# Editing a minibinder against a DUF2237 domain-containing protein

The target was a DUF2237 domain-containing protein.

Target sequence: MKLVILTIFLFSIDVTSSKVEQTNVFGKRLQSCSTSPLTGYYRTGSCEWHGSSDYGVHTICAQMTNEFLAFTRSHGNDLSTSQNSSGFPGLHENDRWCLCAARWQEALAAKVAPPVILQATHRITLEYTKLSELRKNAYRNKNQRRMQPKK

Starting binder: DDDDDDDDDAERRLRRYYSPEVLDFMKLRYRRYGFPPDVRFNPFGDAPGDRLSPEVRELIERYLRRYERR

Predicted structure:
């Protein structure tokens, strides 16, 4: 409780028990990304950030597309094949996953970045990519309203 | 073609495994937080349990050590 007055807790151990507040790219409460499949570097279902131990910064909640899955597999990031030892079932189109920021940027440069669920994407992501780029690639239902293919 | 025995080729050899975007991210993380932790798992992979081979891990360490500022 007295964490506001916590000068003594900076020294020897992680005795500060305050919950690190998890906020999204808008500075609001971080929303869940997916619990089925269960995602998150810490396996909580949310793209949480708790410090430098997550070296790859797995904080972008993205909705999988077949194009991205094929692309990232061909670049040494195979998300399609199940891995028995970790219980990873493999991802399919429309699954949501907390992606390493570098892998999303790699896909962005190749114009196959998967849509981003902004309210489930952690604010620390903004140290590695611009909000404007995330917004341009945000998941939306409006793609069907922008231009109507002739049917 | 040439024999690629040159130890200065760590970046060139890593490009077999990583795009320039991922390599640039590695350097940014290294500059901000120092040498990456010694982990069994690939920190730049998105699949749980994805592992770095000893060969690739050694190349990353060699690549980043040359980037070291001291």
């Amino acid at each position: 409780m007295k964490l506001v007055i916590l000068t003594i807790f900076l020294f020897s151990i992680d005795v500060t028990s305050s919950k690190v507040e998890q906020t999204n790219v808008f500075g609001k409460r971080l929303q869940s990304c997916s619990t089925s499949p269960l995602t998150g570097y810490y396996r909580t279902g949310s793209c949480e950030w708790h410090g430098s131990s997550d070296y790859g910064v797995h904080t972008i909640c993205a909705q999988m597309t077949n194009e991205f899955l094929a692309f990232t597999r061909s670049h040494g990031n195979d998300l399609s094949t199940s891995q028995n030892s970790s219980g990873f079932p493999g991802l399919h189109e429309n699954d949501r996953w907390c992606l390493c920021a570098a892998r999303w940027q790699e896909a962005l440069a190749a114009k196959v970045a998967p849509p981003v669920i902004l309210q489930a994407t952690h604010r620390i992501t903004l140290e590695y990519t611009k909000l404007s780029e995330l917004r341009k690639n945000a998941y939306r239902n409006k793609n069907q309203r922008r231009m109507q293919p002739k049917k | 073609d040439d024999d690629d025995d040159d130890d200065d080729d760590a970046e060139r050899r890593l490009r077999r495994y990583y795009s320039p975007e991922v390599l640039d991210f590695m350097k940014l993380r290294y500059r901000r937080y120092g040498f990456p932790p010694d982990v069994r798992f690939n920190p730049f992979g998105d699949a749980p349990g994805d592992r770095l081979s000893p060969e690739v891990r050694e190349l990353i360490e060699r690549y980043l050590r040359r980037y070291e500022r001291r």

All structures and effects on binding described here were computed predictions, not measurements.

## Candidate 1: Asp46

With glutamate in place of the binder's Asp46, predicted binding went down. This loop aspartate had hydrogen-bonded to the target's Asn77, Trp97 and Cys100 while nestling against Leu79 and Leu99. Glutamate lost those bonds and rested on target Leu79 and Phe88. Since the charge was unchanged, the extra length probably spoiled a close fit.

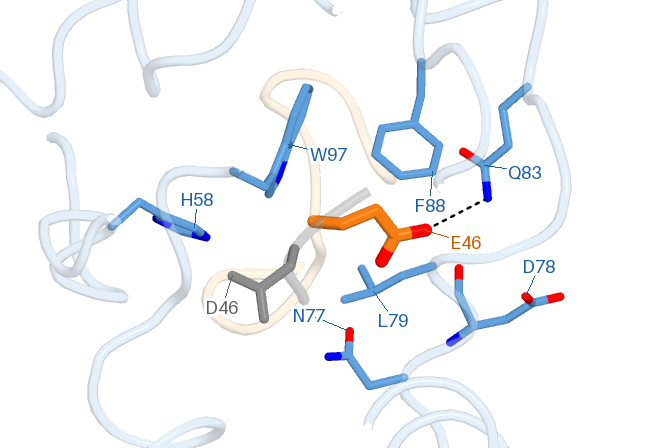
Glutamate (orange) in place of Asp46 (gray), with target residues in blue, including Asn77, Leu79, Phe88 and Trp97. In every panel, a dashed line is a polar contact in that particular model; the discussion ignores those that don't recur across predictions.

## Candidate 2: Leu28 and Phe44

Given glycine in place of Leu28 and tyrosine in place of Phe44, the binder was predicted to hold about as tightly as the parent sequence. Helix position 28 lost target Tyr128, and loop position 44 left target Tyr55 but kept its backbone bond to Arg103. The lost packing seemed dispensable, though neither edit was kept.

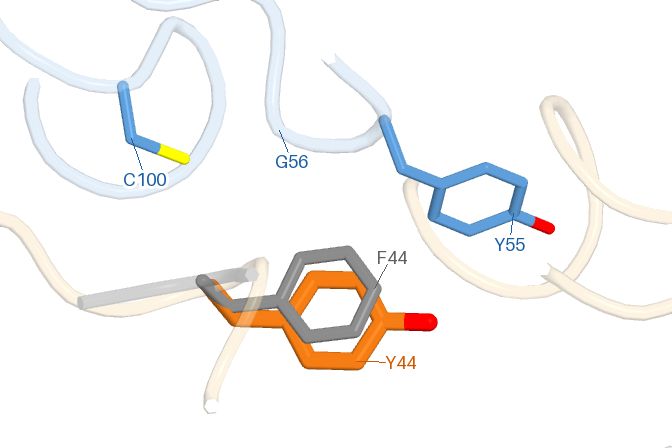
Tyrosine in place of Phe44, beside target Tyr55, Gly56 and Cys100.

## Candidate 3: Pro37 and Asp46

The variant with tryptophan in place of Pro37 and methionine in place of Asp46 showed far poorer predicted binding. Tryptophan gave up proline's contact with target Tyr55. Methionine lay against target Leu79 and Phe88 without aspartate's hydrogen bonds. Either loop edit could have contributed to the drop.

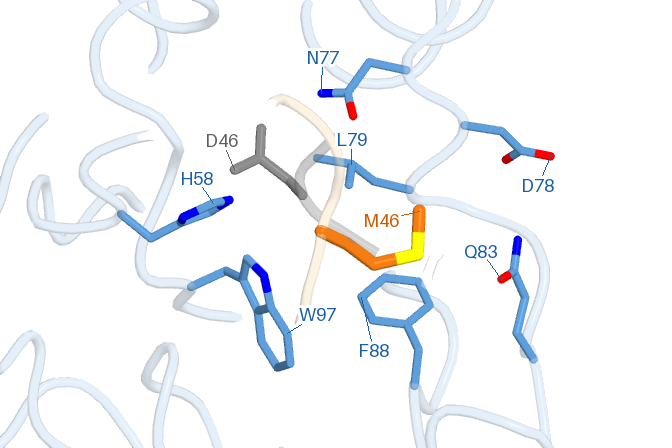
Methionine in place of Asp46, near target Asn77, Leu79, Phe88 and Trp97.

## Candidate 4: Glu21

With isoleucine in place of Glu21, the modelled interaction gained strength over the parent sequence. This helix position still leaned on target Gln105 and Glu106, though no longer on Ala109, while binder Phe44 picked up target Gly56 and Cys100. Replacing a negative charge beside Glu106 with a nonpolar surface plausibly eased repulsion. The edit was carried forward.

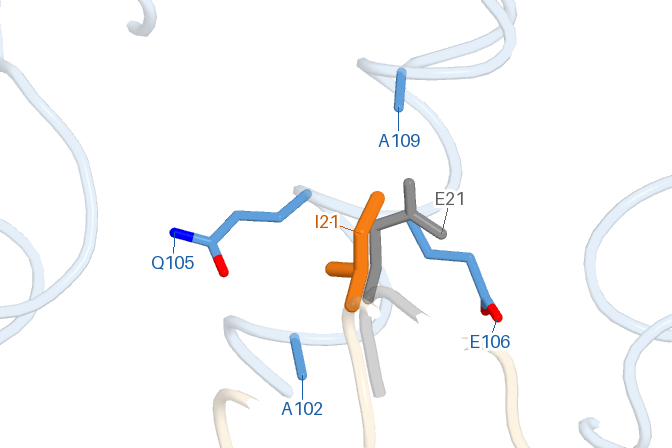
Isoleucine in place of Glu21, with target Ala102, Gln105, Glu106 and Ala109.

## Candidate 5: Phe35 and Arg40

When the binder took serine in place of Phe35 and glutamate in place of Arg40, predicted binding went up. Before and after, loop position 35 only grazed target Tyr55 and position 40 made no lasting contact, so the benefit may have been indirect. Binder Pro37 settled against Tyr55, and binder Arg29 traded a hydrogen bond with target Tyr128 for one with the Ser52 backbone. Both edits joined the parent sequence.

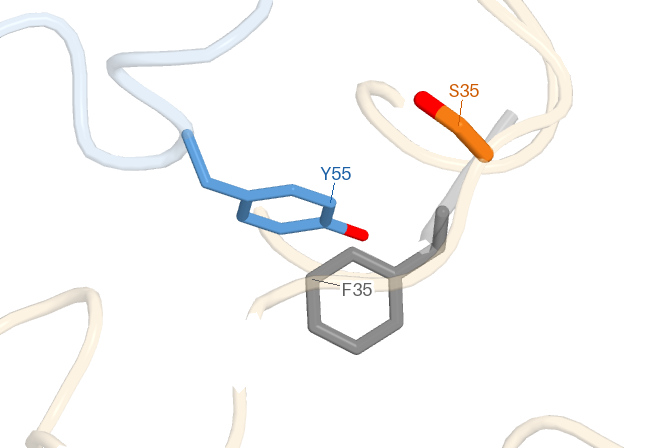
Serine in place of Phe35, near target Tyr55.

## Candidate 6: Phe25 and Arg32

After receiving leucine in place of Phe25 and asparagine in place of Arg32, the binder was expected to hold far less tightly. The phenylalanine ring had spanned target Gly56, Val57, Ala101, Ala102 and Tyr128, whereas the smaller leucine reached only Ala102. Neutral asparagine lost the salt bridge to target Glu127. The helix thus shed packing and charge pairing together, and their costs could not be separated.

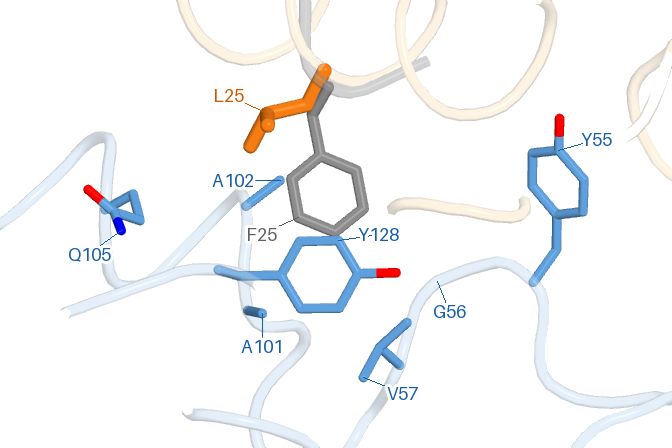
Leucine in place of Phe25, among target Gly56, Val57, Ala101, Ala102 and Tyr128.

## Candidate 7: Ile21 and Arg32

The candidate with threonine in place of Ile21 and glycine in place of Arg32 showed poorer computed binding. Threonine still met target Gln105 and Glu106, but glycine could not pair with Glu127. The missing salt bridge was a plausible cause, although glycine's flexibility in a helix or threonine's polarity could also have mattered.

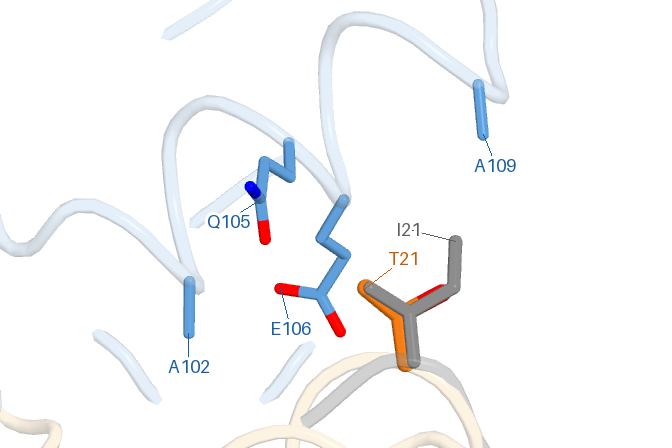
Threonine in place of Ile21, facing target Gln105 and Glu106.

## Candidate 8: Asp50

With histidine in place of Asp50, the predicted interaction lost strength against the parent sequence. This loop residue went from skimming target Gly76 to skimming Gln83, which explained little. However, binder Pro48 came away from target Trp97, hinting that aspartate helped shape the loop.

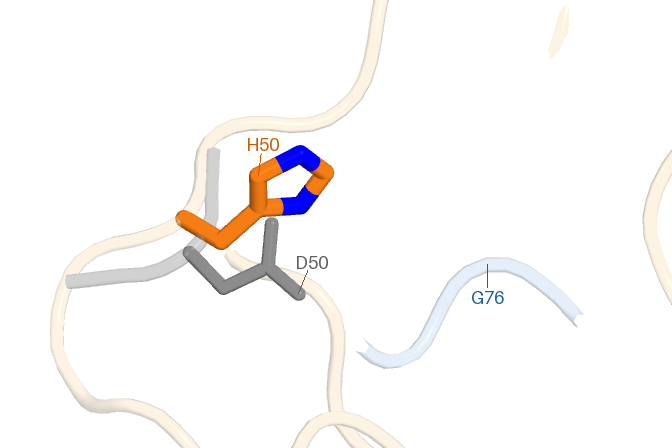
Histidine in place of Asp50, near target Gly76.

## Candidate 9: Leu28

With arginine in place of Leu28, predicted binding stayed flat. Leucine had rested on target Tyr128, while arginine only brushed Gln105, Glu127 and Tyr128, forming no salt bridge. As with the earlier glycine, this helix position appeared tolerant. The parent sequence stayed as it was.

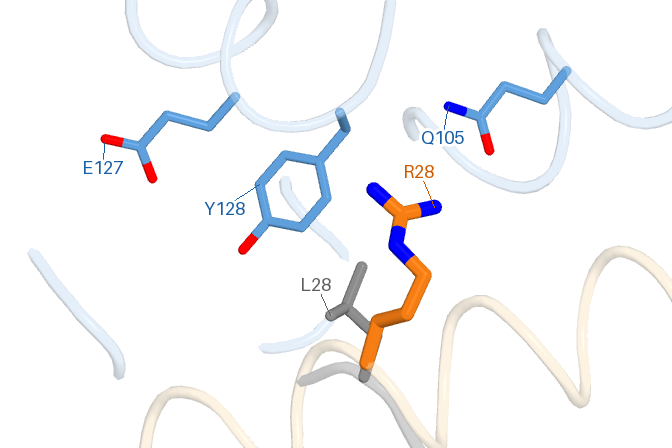
Arginine in place of Leu28, beside target Gln105, Glu127 and Tyr128.

## Candidate 10: Ile21 and Tyr33

Given valine in place of Ile21 and histidine in place of Tyr33, the binder was predicted to hold about as tightly as the parent sequence. Valine, also branched and nonpolar, preserved the packing against target Gln105 and Glu106. Histidine loosened the helix's contact with target Ser52, while binder Arg32 added a hydrogen bond to the target's Glu127 backbone. Neither edit was retained.

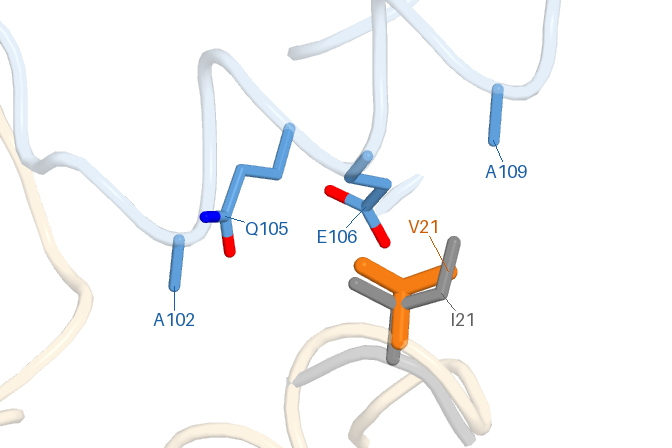
Valine in place of Ile21, facing target Gln105 and Glu106.

## Candidate 11: Pro37 and Asp46

The variant with methionine in place of Pro37 and lysine in place of Asp46 showed much poorer predicted binding. Position 37 again lost target Tyr55. Lysine's backbone bonded to target Arg43, but aspartate's network vanished, as did the bond from binder Phe44 to target Arg103. A long, positive side chain probably suited this site badly, though losing proline may also have hurt.

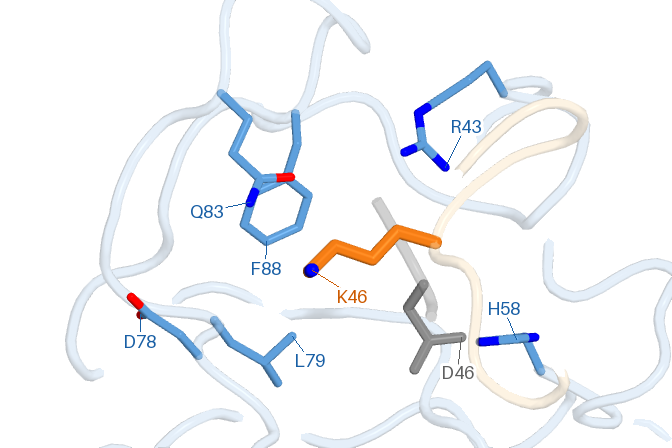
Lysine in place of Asp46, with the old binder laid onto the new pose, near target Arg43, Leu79 and Phe88.

## Candidate 12: Gly45

With serine in place of Gly45, the modelled interaction roughly kept the strength of the parent sequence. The loop's hydrogen bond to target His58 survived, presumably because it came from the binder's backbone and a small side chain left it undisturbed. Glycine stayed in the parent sequence.

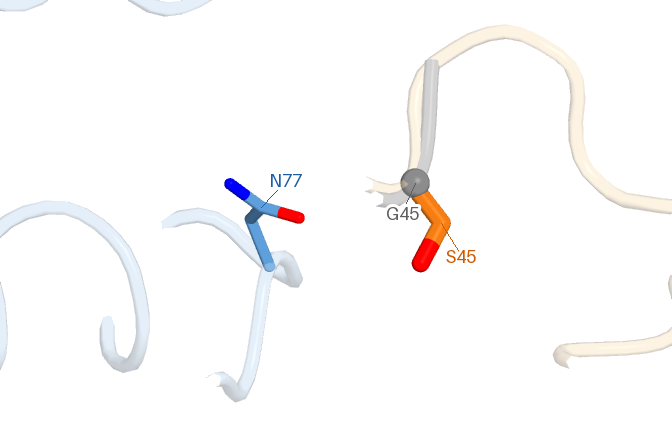
Serine in place of Gly45, near target Asn77.

## Candidate 13: Ile21 and Ala47

When the binder took serine in place of Ile21 and phenylalanine in place of Ala47, predicted binding fell sharply. Small, polar serine scarcely reached target Gln105 and Glu106. Phenylalanine kept target Phe88 and added Leu79 and Gln83, but its loop neighbour Pro48 lost target Trp97. Thinner helix packing, a crowded loop or both may have been responsible.

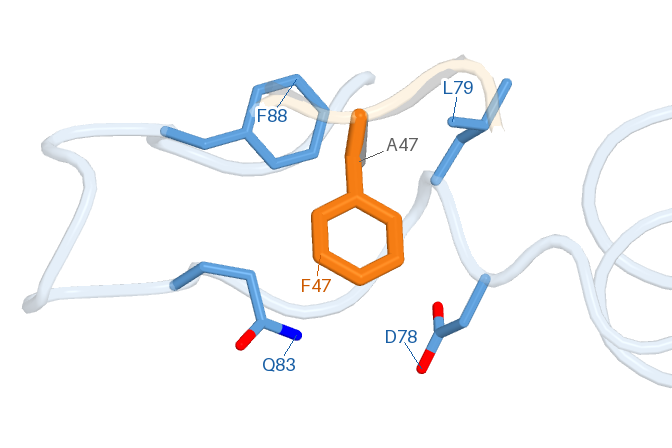
Phenylalanine in place of Ala47, among target Asp78, Leu79, Gln83 and Phe88.

## Candidate 14: Tyr30 and Asp46

After receiving phenylalanine in place of Tyr30 and histidine in place of Asp46, the binder was expected to hold less tightly. Helix position 30 kept its backbone bond to target Tyr55. Histidine exchanged aspartate's network for a hydrogen bond to target Gln83 and packing against Gln83 and Phe88, while binder Ala47 and Pro48 moved from Phe88 to target Tyr41. That loop rearrangement seemed the likelier cause.

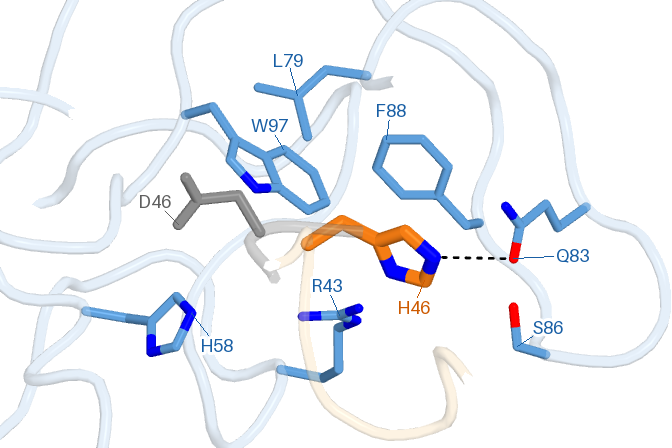
Histidine in place of Asp46, near target Arg43, Gln83, Phe88 and Trp97.

## Candidate 15: Arg29 and Asn42

The candidate with serine in place of Arg29 and leucine in place of Asn42 showed poorer computed binding. On the helix, serine hydrogen-bonded to target Tyr55 and Tyr128 but lost arginine's bond to Ser52 and its packing against Tyr128. In the loop, leucine lost a faint contact with target Arg103. Serine may have been too short, but neither edit was tested alone.

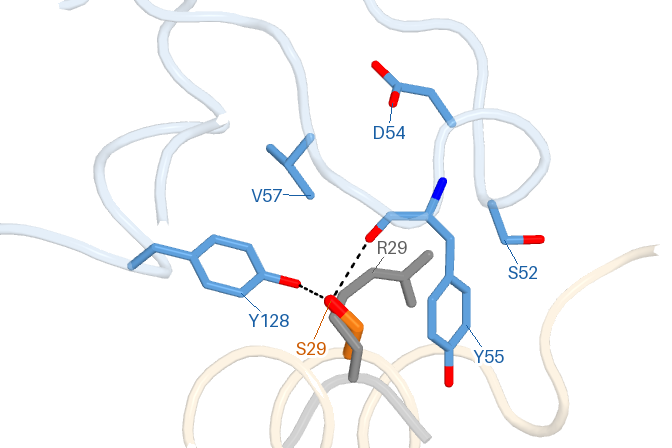
Serine in place of Arg29, among target Ser52, Tyr55 and Tyr128.

## Candidate 16: Arg29 and Pro43

With glutamine in place of Arg29 and leucine in place of Pro43, the predicted interaction gained strength over the parent sequence. Glutamine lost target Ser52 but both packed against and hydrogen-bonded to Tyr55 and Tyr128. Leucine kept the loop on Tyr55, and binder Arg32 gained hydrogen bonds to target Glu127 and Tyr128. Glutamine's reach and amide may have suited the tyrosines, although the gain belonged to the pair of edits. Both were carried forward.

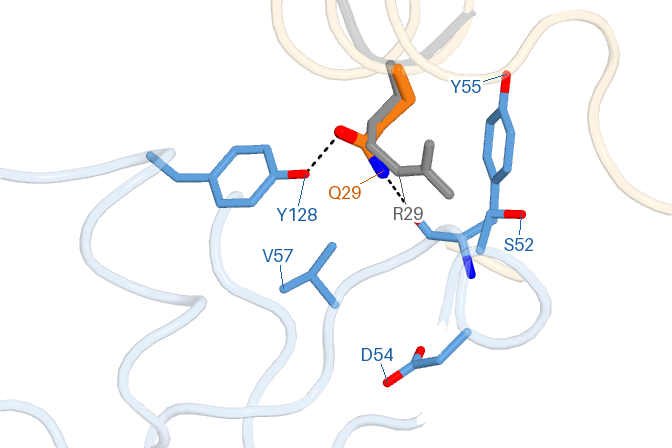
Glutamine in place of Arg29, among target Ser52, Tyr55 and Tyr128.

## Candidate 17: Tyr30

With phenylalanine in place of Tyr30, predicted binding stayed flat, and the edit was not kept. The bond to target Tyr55 came from the binder's backbone and persisted without the hydroxyl. This also pointed to histidine at position 46 as the likely problem in candidate 14.

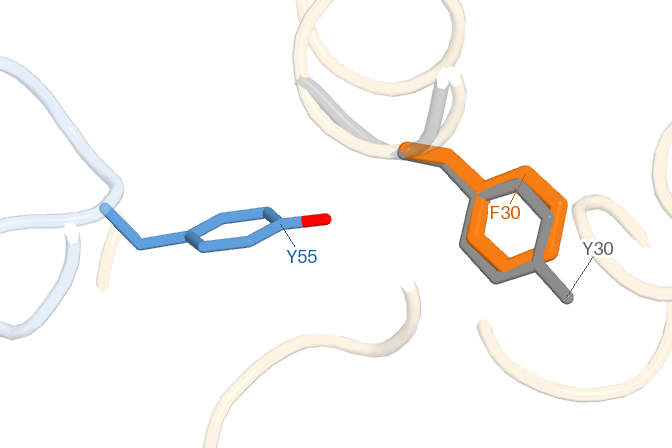
Phenylalanine in place of Tyr30, beside target Tyr55.

## What the predictions favored

The best design, candidate 16, was predicted to bind far better than the start, with a confidently modelled interface. It carried Ile21, Gln29, Ser35, Glu40 and Leu43.

Final binder: DDDDDDDDDAERRLRRYYSPIVLDFMKLQYRRYGSPPDVEFNLFGDAPGDRLSPEVRELIERYLRRYERR

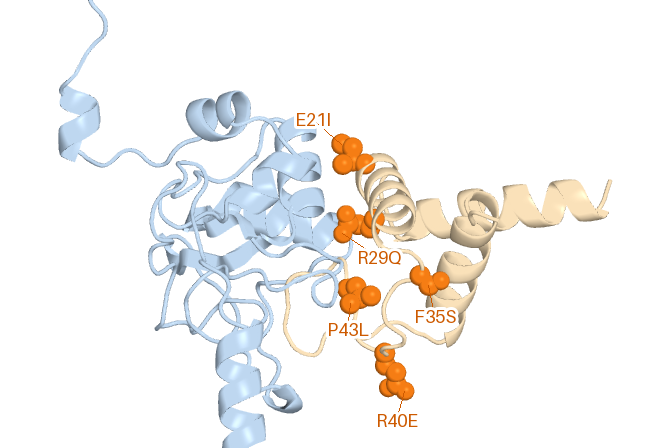
The final complex, with the target pale blue, the binder pale orange and side chains that differ from the start as orange spheres.

In the binder's loop, the predictions favored a short, hydrogen-bonding aspartate at position 46, tucked among target Asn77, Trp97 and Cys100. Every candidate that replaced it fared worse. They also preferred aspartate to histidine at position 50, while paired edits suggested keeping Pro37 against target Tyr55 and a small residue at 47.

Along the binder's helix, they favored a branched, nonpolar residue at 21 beside target Glu106. Paired edits also supported an aromatic ring at 25, glutamine at 29 spanning target Tyr55 and Tyr128, and arginine at 32 opposite target Glu127. Binder positions 28, 30 and 45 tolerated the edits tried. The predictions argued against an acidic residue at 21, against shrinking the side chains at 25 and 32, and most consistently against anything longer or bulkier at 46.